# Editing an antibody against a DUF433 protein

The target was a DUF433 domain-containing protein from Cyanophyceae: MAWSLPQLRDSVLGDRPVITGTRVSVQRVAAWYKMGLNAEAIVERMGNLNLAQVYAALTYYHANRAEIEGYLSN

The starting antibody Fv, numbered sequentially along each chain, was: VH: DVQLVESGGGLVQPGGSRKLSCAASGFPFKYRSMHWVRQAPEKGLEWVAYINKDSSKIYYADTVKGRFTISRDNPKNTLFLQMTSLRSEDTAMYYCARLENILEAETVVMDVWGAGTTVTVSS VL: DIQLTQSPASLAVSLGQRVTISCRASESVSSLGVKDLQWYQQKPGQPPKLLIYAGSNLASGVPARFSGSGSGTDFSLNIHPVEEDDIAMYFCQQLSSKGATFGGGTKLEIK

This is the structural model for those sequences.
């Protein structure tokens, strides 16, 4: 039986990337990461994410840093 | 001060055209998605159009599709609504509004609105 | 397309009384534990202002006499006690993947 990686989706109105099955944006995960939280600490803070989901968001952030930094500088 | 200022309204004949502007200040406009919302005299609010930060996603209400075009000029911090084939039912106060992501609630709202500009379509 | 039906269309109450404004959606607006329904206040001659987001959360600067409740398809805005400053139109709103929908509005007056 095949397994799958956590997926990302467009937010409402396609504004920014969000972890599928949740309402948590990549931007929100990246913000905590940039404040110095590691993935385990982010999972504990959210309570509704698992490590795979957090790493998927951080992978997107590192691959698309200019995009996500643009959201964060608002 | 975060501010949105609409302009370009006025009287226009049916079938005519008009281009509205919304000047943004006090925030990095190029990172923010925007809406146009209208309100006919003594009526409710009607969403008109949406544009994201880089214009890659644009949506219209069915009532204006094919007649209105939303656009933006990010270097000039300006949002536009080009209206054509105007009808009497397009008579309204037109507001621009800023989309805000409320990350703690994981929802989106229209947090900042301009004062509006009036378009009157009459013969 | 989600339709939002507000009731009543208008009402007048005495100062200090309770007002309840209803908003019914044609399908559920709750998703993954989040209620995608907002309330906006529009005072005479002014643009709308965000009042309540995600069903029950007060926007910054909104007094505690405002409250929102509901889930699924049925939502309410409560004002208690009603004050002179509350004379306004009230609109519920939801956002879809390709647009936004407002309720028809409720006009609140003071007797």
């Amino acid at each position: 039986m095949a397994w799958s990686l956590p997926q990302l989706r467009d937010s409402v109105l396609g504004d920014r990337p969000v972890i599928t099955g949740t309402r948590v944006s990549v931007q929100r995960v990246a913000a905590w990461y940039k404040m110095g939280l590691n993935a385990e600490a982010i999972v504990e803070r959210m309570g509704n994410l698992n490590l795979a989901q957090v790493y998927a968001a951080l992978t997107y952030y590192h691959a698309n840093r200019a995009e996500i930094e643009g959201y964060l500088s608002n | 001060d975060v501010q949105l200022v609409e302009s370009g309204g006025g009287l226009v004949q049916p079938g005519g055209s008009r281009k509205l502007s919304c000047a943004a200040s006090g925030f990095p406009f190029k990172y923010r998605s925007m809406h146009w919302v209208r309100q006919a005299p003594e009526k409710g609010l009607e969403w008109v159009a949406y544009i994201n930060k880089d214009s890659s996603k644009i949506y219209y209400a069915d009532t204006v599709k094919g007649r209105f075009t939303i656009s933006r000029d990010n270097p000039k911090n300006t949002l536009f609504l080009q209206m054509t084939s105007l009808r009497s039912e397009d008579t309204a106060m037109y507001y621009c509004a800023r989309l805000e992501n409320i990350l703690e609630a994981e929802t989106v709202v229209m947090d900042v609105w301009g004062a509006g500009t009036t378009v009157t379509v009459s013969s | 397309d989600i339709q939002l039906t507000q009731s009543p269309a208008s009402l007048a109450v005495s100062l200090g009384q309770r007002v309840t404004i209803s908003c019914r959606a044609s399908e559920s607006v709750s998703s993954l534990g989040v209620k995608d329904l907002q309330w906006y206040q529009q005072k005479p001659g002014q643009p709308p202002k965000l009042l309540i987001y995600a069903g029950s959360n007060l926007a910054s600067g909104v007094p505690a006499r405002f409250s929102g409740s509901g889930s699924g398809t049925d939502f309410s805005l409560n004002i208690h006690p009603v004050e002179e400053d509350d004379i306004a139109m009230y609109f519920c709103q939801q956002l879809s993947s390709k647009g936004a929908t407002f309720g028809g509005g409720t006009k609140l007056e003071i007797k």

All structures and outcomes here were predicted by a structural model and, though plausible, have not been checked by experiment.

## The heavy chain's third loop

The first variant changed heavy E to S at position 106, and predicted affinity fell. The glutamate had formed a salt bridge with target R28 and hydrogen bonds with target R23 and V24. The variant could not be placed reliably, but a short, neutral serine probably could not replace an acid beside two arginines. The starting design remained the baseline.

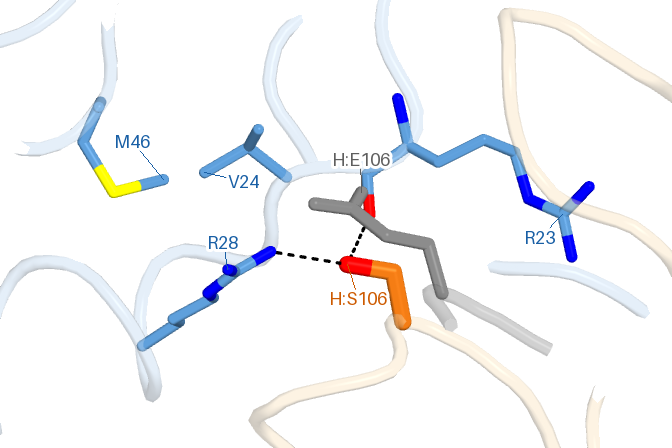
Heavy E to S at position 106, with the old side chain gray, the new one orange, and target R23, V24, R28 and M46 blue. These views use one predicted model apiece and draw its polar contacts as dashes; a bond that most other predictions lack is treated as absent in the text.

Heavy N to L at position 101, together with heavy V to L at position 108, gave a predicted gain and became the baseline. Heavy 101 still lay against target R16, while heavy 108 went from grazing target V12 to packing against L13, a natural partner for leucine. Heavy K53 also gained a salt bridge with target E67. Either edit could have been responsible.

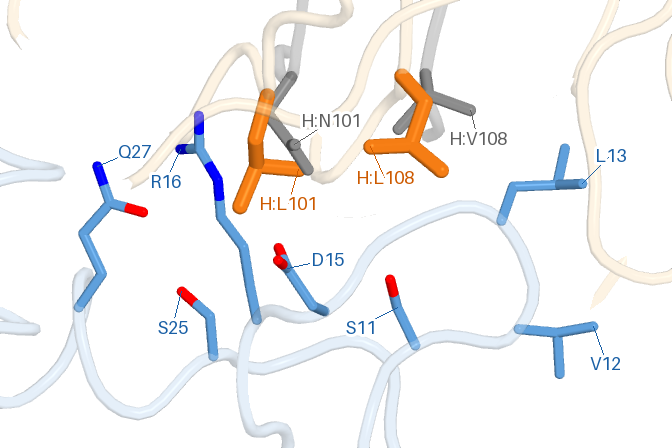
Heavy N to L at position 101 and V to L at position 108, with target V12, L13 and R16.

With heavy L to D at position 103 and light S to D at position 31, predicted affinity rose, and both edits were kept. Heavy D103 preserved the packing against target Q27 and R28 and added hydrogen bonds to S25 and Q27. Light D31 exchanged a backbone hydrogen bond to target R23 for a salt bridge. Both acids seemed suited to this polar, positively charged surface, though their effects were not separated.

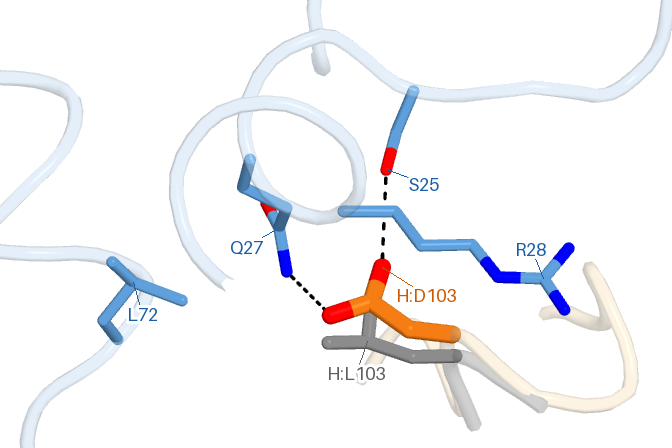
Heavy L to D at position 103, with target S25, Q27 and R28.

Changing heavy D to E at position 103 brought a predicted loss. Glutamate made the same contacts with target S25, Q27 and R28, so these did not explain the result. Its longer, more flexible side chain may have been costlier to hold in place.

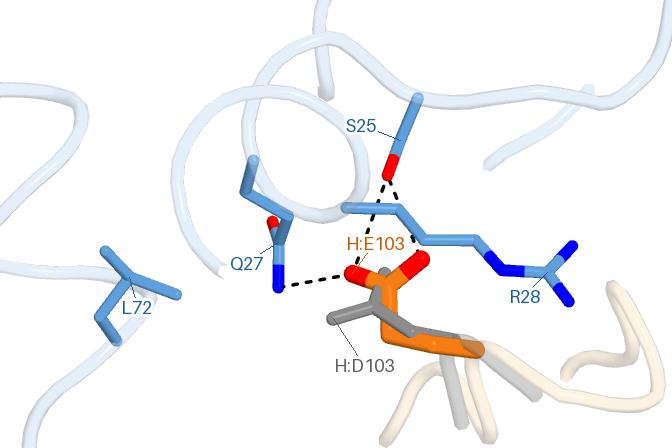
Heavy D to E at position 103, beside target S25, Q27 and R28.

## The light loops and the neighboring heavy loop

Light L to I at position 32 left predicted affinity about the same. Both isomers rested against target T22 and R23, suggesting that this spot tolerated a shift in branching. The baseline kept leucine.

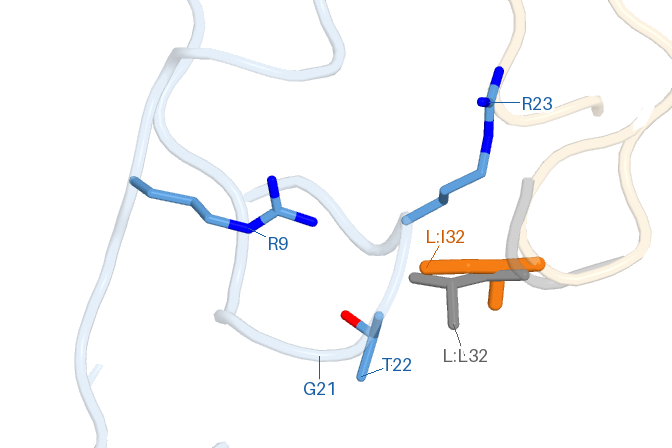
Light L to I at position 32, with target G21, T22 and R23.

The variant combining heavy T to R at position 107 with light S to W at position 97 was far inferior by the score. The threonine had only brushed target R23, and the serine target S11 and V12. No dependable model of the new complex emerged. Repulsion between arginines and crowding by tryptophan were both possible causes.

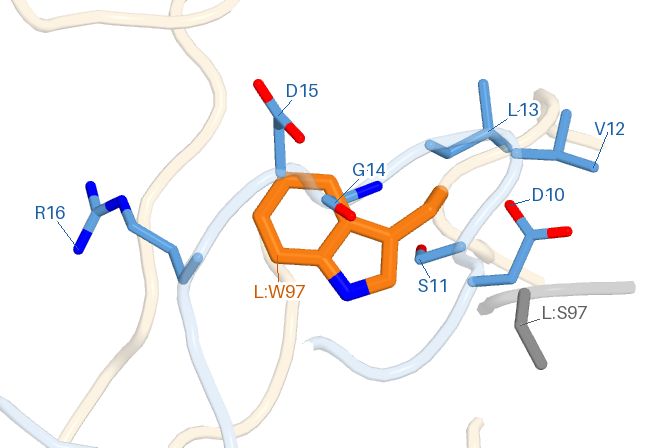
Light S to W at position 97, with the variant laid onto the earlier pose near target S11 and V12.

Predicted affinity was lower with heavy E to D at position 100 and heavy D to E at position 103. Shortening heavy 100 broke its salt bridge with target R16. Heavy E103 kept its partners and added a backbone hydrogen bond to target R28. Because that edit had already been unfavorable alone, the cost of the broken bridge remained uncertain.

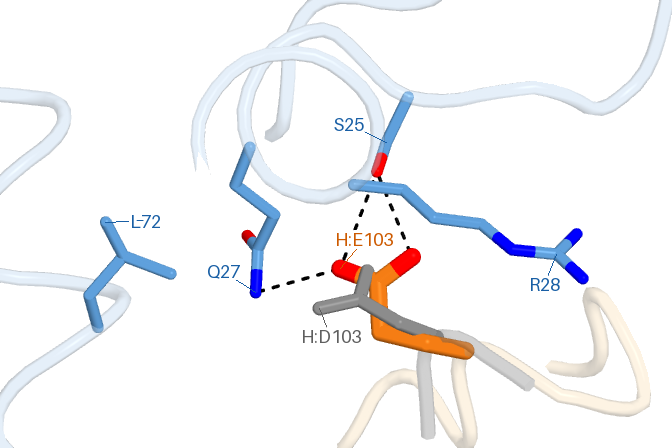
Heavy D to E at position 103, with target S25, Q27, R28 and L72.

Heavy L to Y at position 101 and heavy D to Y at position 103 together produced a predicted loss. Heavy Y101 stayed on target R16, reached S25 and hydrogen-bonded to the R23 backbone. Heavy Y103 extended its packing to target A31 and L72 but gave up the hydrogen bonds to S25 and Q27. Heavy Y31 also lost packing against target A66 and E67. The rings' wider reach apparently did not repay these losses.

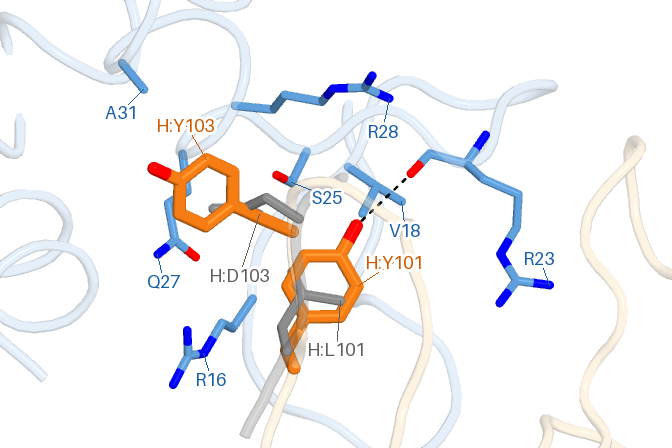
Heavy L to Y at position 101 and D to Y at position 103, with target R16, S25, Q27, R28 and A31.

## The helix contact and the light chain's side

After heavy Y to Q at position 31 and heavy Y to W at position 59, predicted affinity fell sharply. Heavy Y31 had covered target helix residues A66, E67, G70 and Y71 and hydrogen-bonded to the A66 backbone, whereas heavy Y59 had no consistent partner. Removing the ring from the helix was a plausible cause, but the edits were paired and the variant's placement was uncertain.

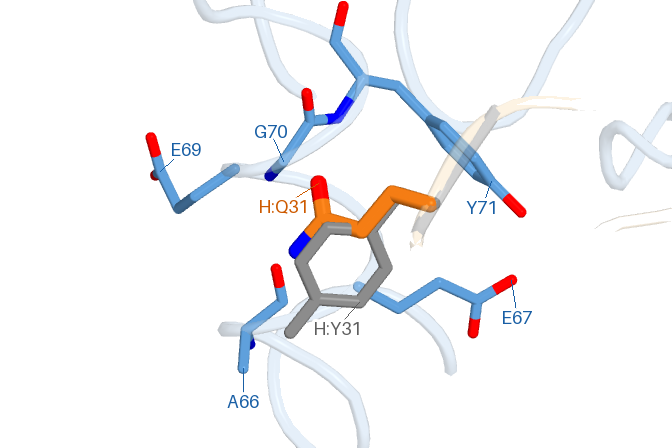
Heavy Y to Q at position 31, with the variant laid onto the earlier pose beside target A66, E67, G70 and Y71.

Light D to G at position 36 plus light S to R at position 97 caused a large predicted loss. Glycine removed one salt bridge to target R23, and the bridge from light D31 disappeared too. Light R97 merely skimmed target D10, S11 and V12, adding little over serine. Heavy D103 gained a bridge to target R28, but stripping two acidic partners from R23 probably mattered more.

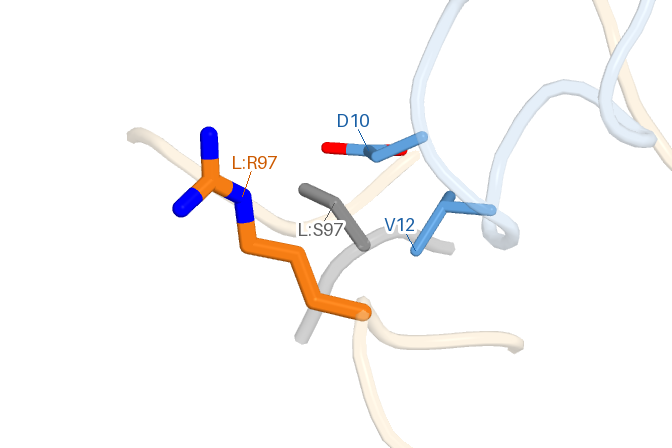
Light S to R at position 97, with the old binder laid onto the new pose near target D10 and V12.

Light K to N at position 98 was superior by the score and joined the baseline. The lysine had no lasting contact, and the asparagine only grazed target L13. Elsewhere, heavy R32 gained hydrogen bonds to the backbone of target G70 and Y71 and packed against Y71. The benefit may therefore have been indirect, through a shifted fit or less positive charge.

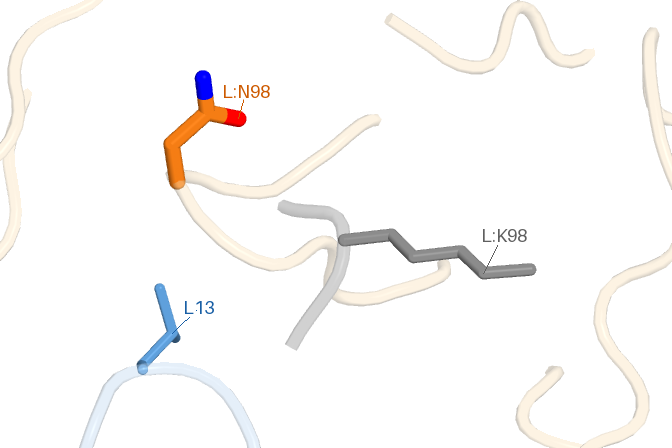
Light K to N at position 98, with the old binder laid onto the new pose near target L13.

## Around the target's arginines and D15

Heavy D to L at position 103, paired with light V to A at position 34, lowered predicted affinity. The leucine packed against target Q27 and R28, but its side chain could not hydrogen-bond to S25 or Q27. Light A34 still touched target R23. This fitted a preference for aspartate at heavy 103, although the smaller alanine may have contributed.

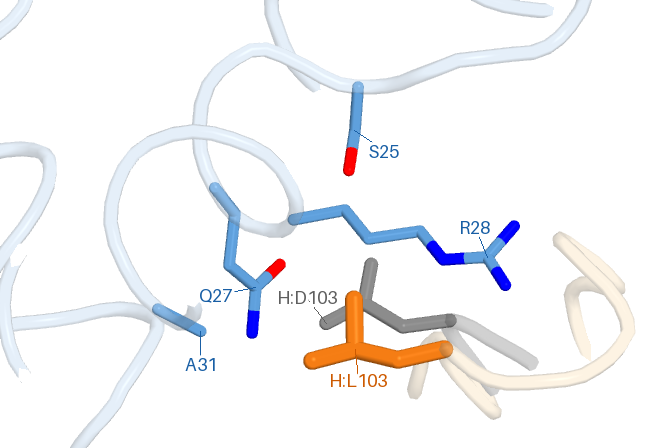
Heavy D to L at position 103, with target S25, Q27, R28 and A31.

Predicted affinity was much lower with heavy R to Y at position 32 and light L to Q at position 32. Despite lying near the like charge of target R16, the arginine had hydrogen-bonded to the backbone of target G70, Y71 and S73. Tyrosine kept the Y71 packing but bonded only to target N74. Light Q32 added a bond to the target G21 backbone, while heavy S33 and Y50 lost theirs to target D15 and L13. Arginine's ability to donate several hydrogen bonds was probably missed, though neither edit was tested alone.

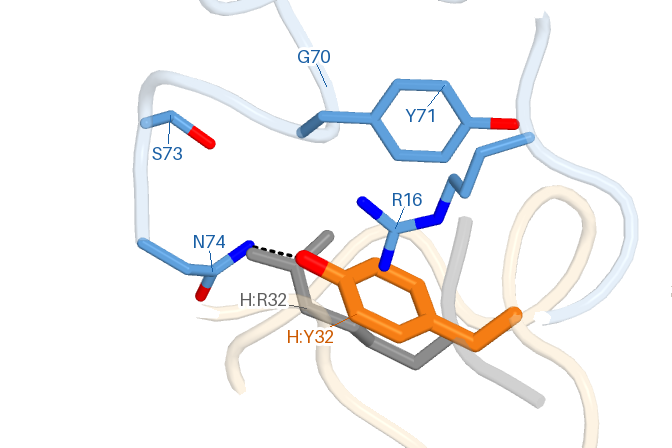
Heavy R to Y at position 32, with target R16, G70, Y71, S73 and N74.

Heavy L to N at position 99 and light S to D at position 30 yielded a predicted gain and were carried forward. Leucine had simply rested against target D15, whereas asparagine gave that charged residue a hydrogen bond. Light 30 had no stable contact before or after. The new bond offered the most direct explanation, but longer-range attraction between the added acid and the target's arginines was also possible.

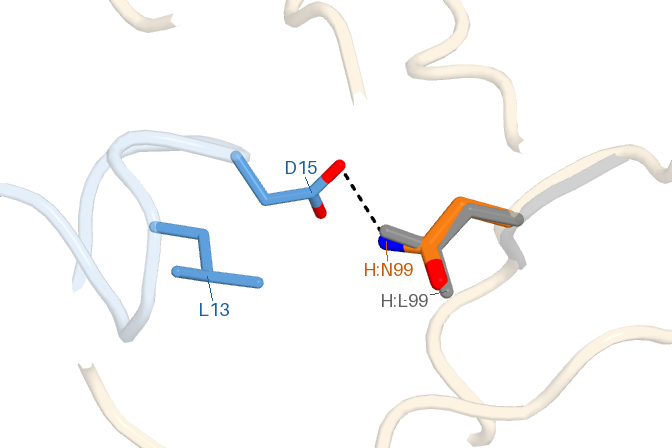
Heavy L to N at position 99, with target L13 and D15.

## The first light loop and the heavy chain's edges

When heavy K to L at position 57 accompanied light L to F at position 32, predicted affinity fell steeply. Heavy 57 went from packing against target L13 to only brushing L13 and G14. Light F32 kept target G21 and R23 but lost T22. Heavy R32 also lost its bonds to the target backbone, suggesting that the disturbance spread across the interface.

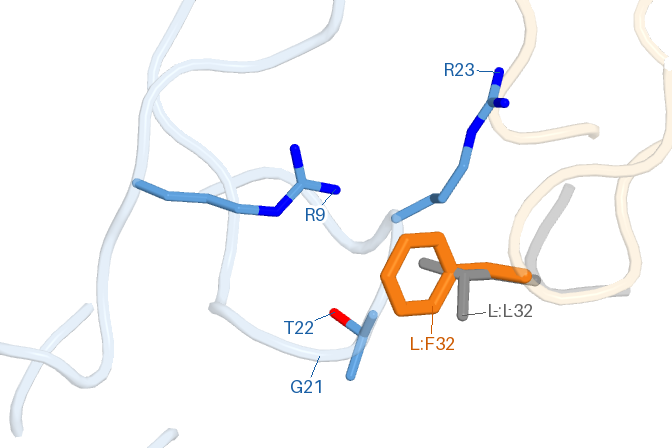
Light L to F at position 32, with target R9, G21, T22 and R23.

Heavy I to F at position 102 made no appreciable difference to predicted affinity. Neither side chain engaged the target consistently, which probably explained the tolerance. Isoleucine stayed in the baseline.

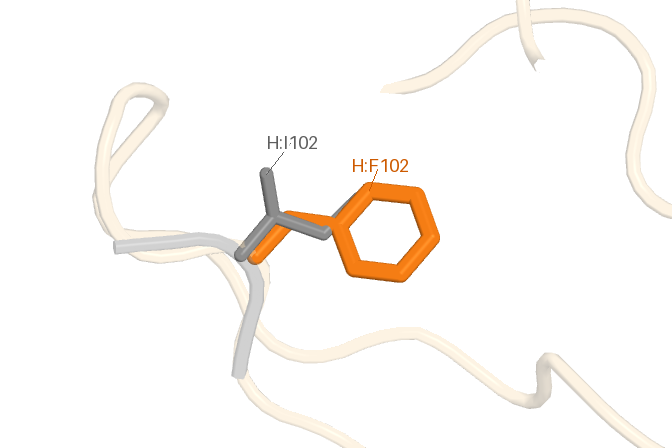
Heavy I to F at position 102, with no target residue near enough to draw.

Light L to G at position 32 with light D to G at position 36 was far inferior by the score. The leucine's packing against target G21, T22 and R23 dwindled to a faint touch on R23, and the aspartate's salt bridge vanished. Heavy R32 again lost its bonds to the target backbone. New contacts, including a bridge from heavy E106 to target R9, apparently could not compensate.

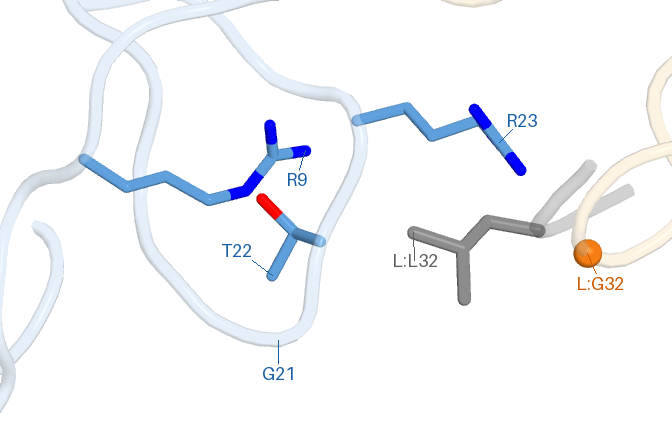
Light L to G at position 32, with target R9, G21, T22 and R23.

## The whole interface

The best design carried heavy N99, L101, D103 and L108 with light D30, D31 and N98, and its predicted affinity was far higher than at the start. Its sequence was: VH: DVQLVESGGGLVQPGGSRKLSCAASGFPFKYRSMHWVRQAPEKGLEWVAYINKDSSKIYYADTVKGRFTISRDNPKNTLFLQMTSLRSEDTAMYYCARNELIDEAETLVMDVWGAGTTVTVSS VL: DIQLTQSPASLAVSLGQRVTISCRASESVDDLGVKDLQWYQQKPGQPPKLLIYAGSNLASGVPARFSGSGSGTDFSLNIHPVEEDDIAMYFCQQLSSNGATFGGGTKLEIK

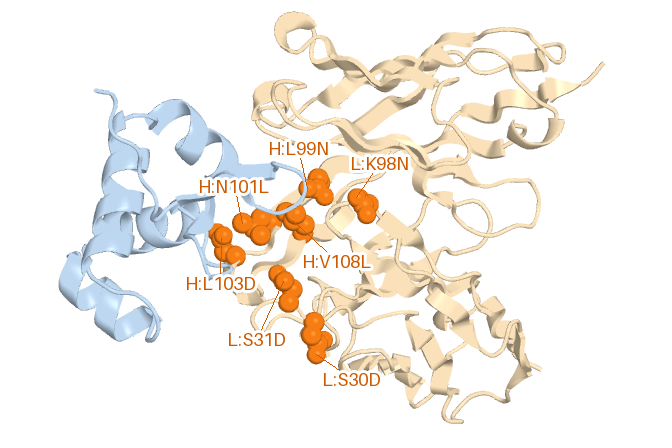
The final complex, with the target pale blue, the binder pale orange and side chains that differ from the start as orange spheres.

The predictions favored acids facing the target's arginines: light D31 and D36 at R23, heavy E100 at R16, and heavy E106 at R28. They also favored short polar side chains, with heavy D103 bonding to target S25 and Q27 and heavy N99 to target D15. Along the target's last helix and tail, the preferred arrangement was an aromatic ring at heavy 31, arginine at heavy 32 to bond with the backbone, and heavy K53 opposite target E67. Leucine or isoleucine suited light 32, while heavy Y50, heavy Y59 and light L95 covered target L13.

The predictions argued against lengthening heavy D103 or replacing heavy E106 with serine. With less certainty, because the edits came in pairs, they also disfavored removing light D36, replacing heavy Y31 or R32, and putting bulky residues at light 97.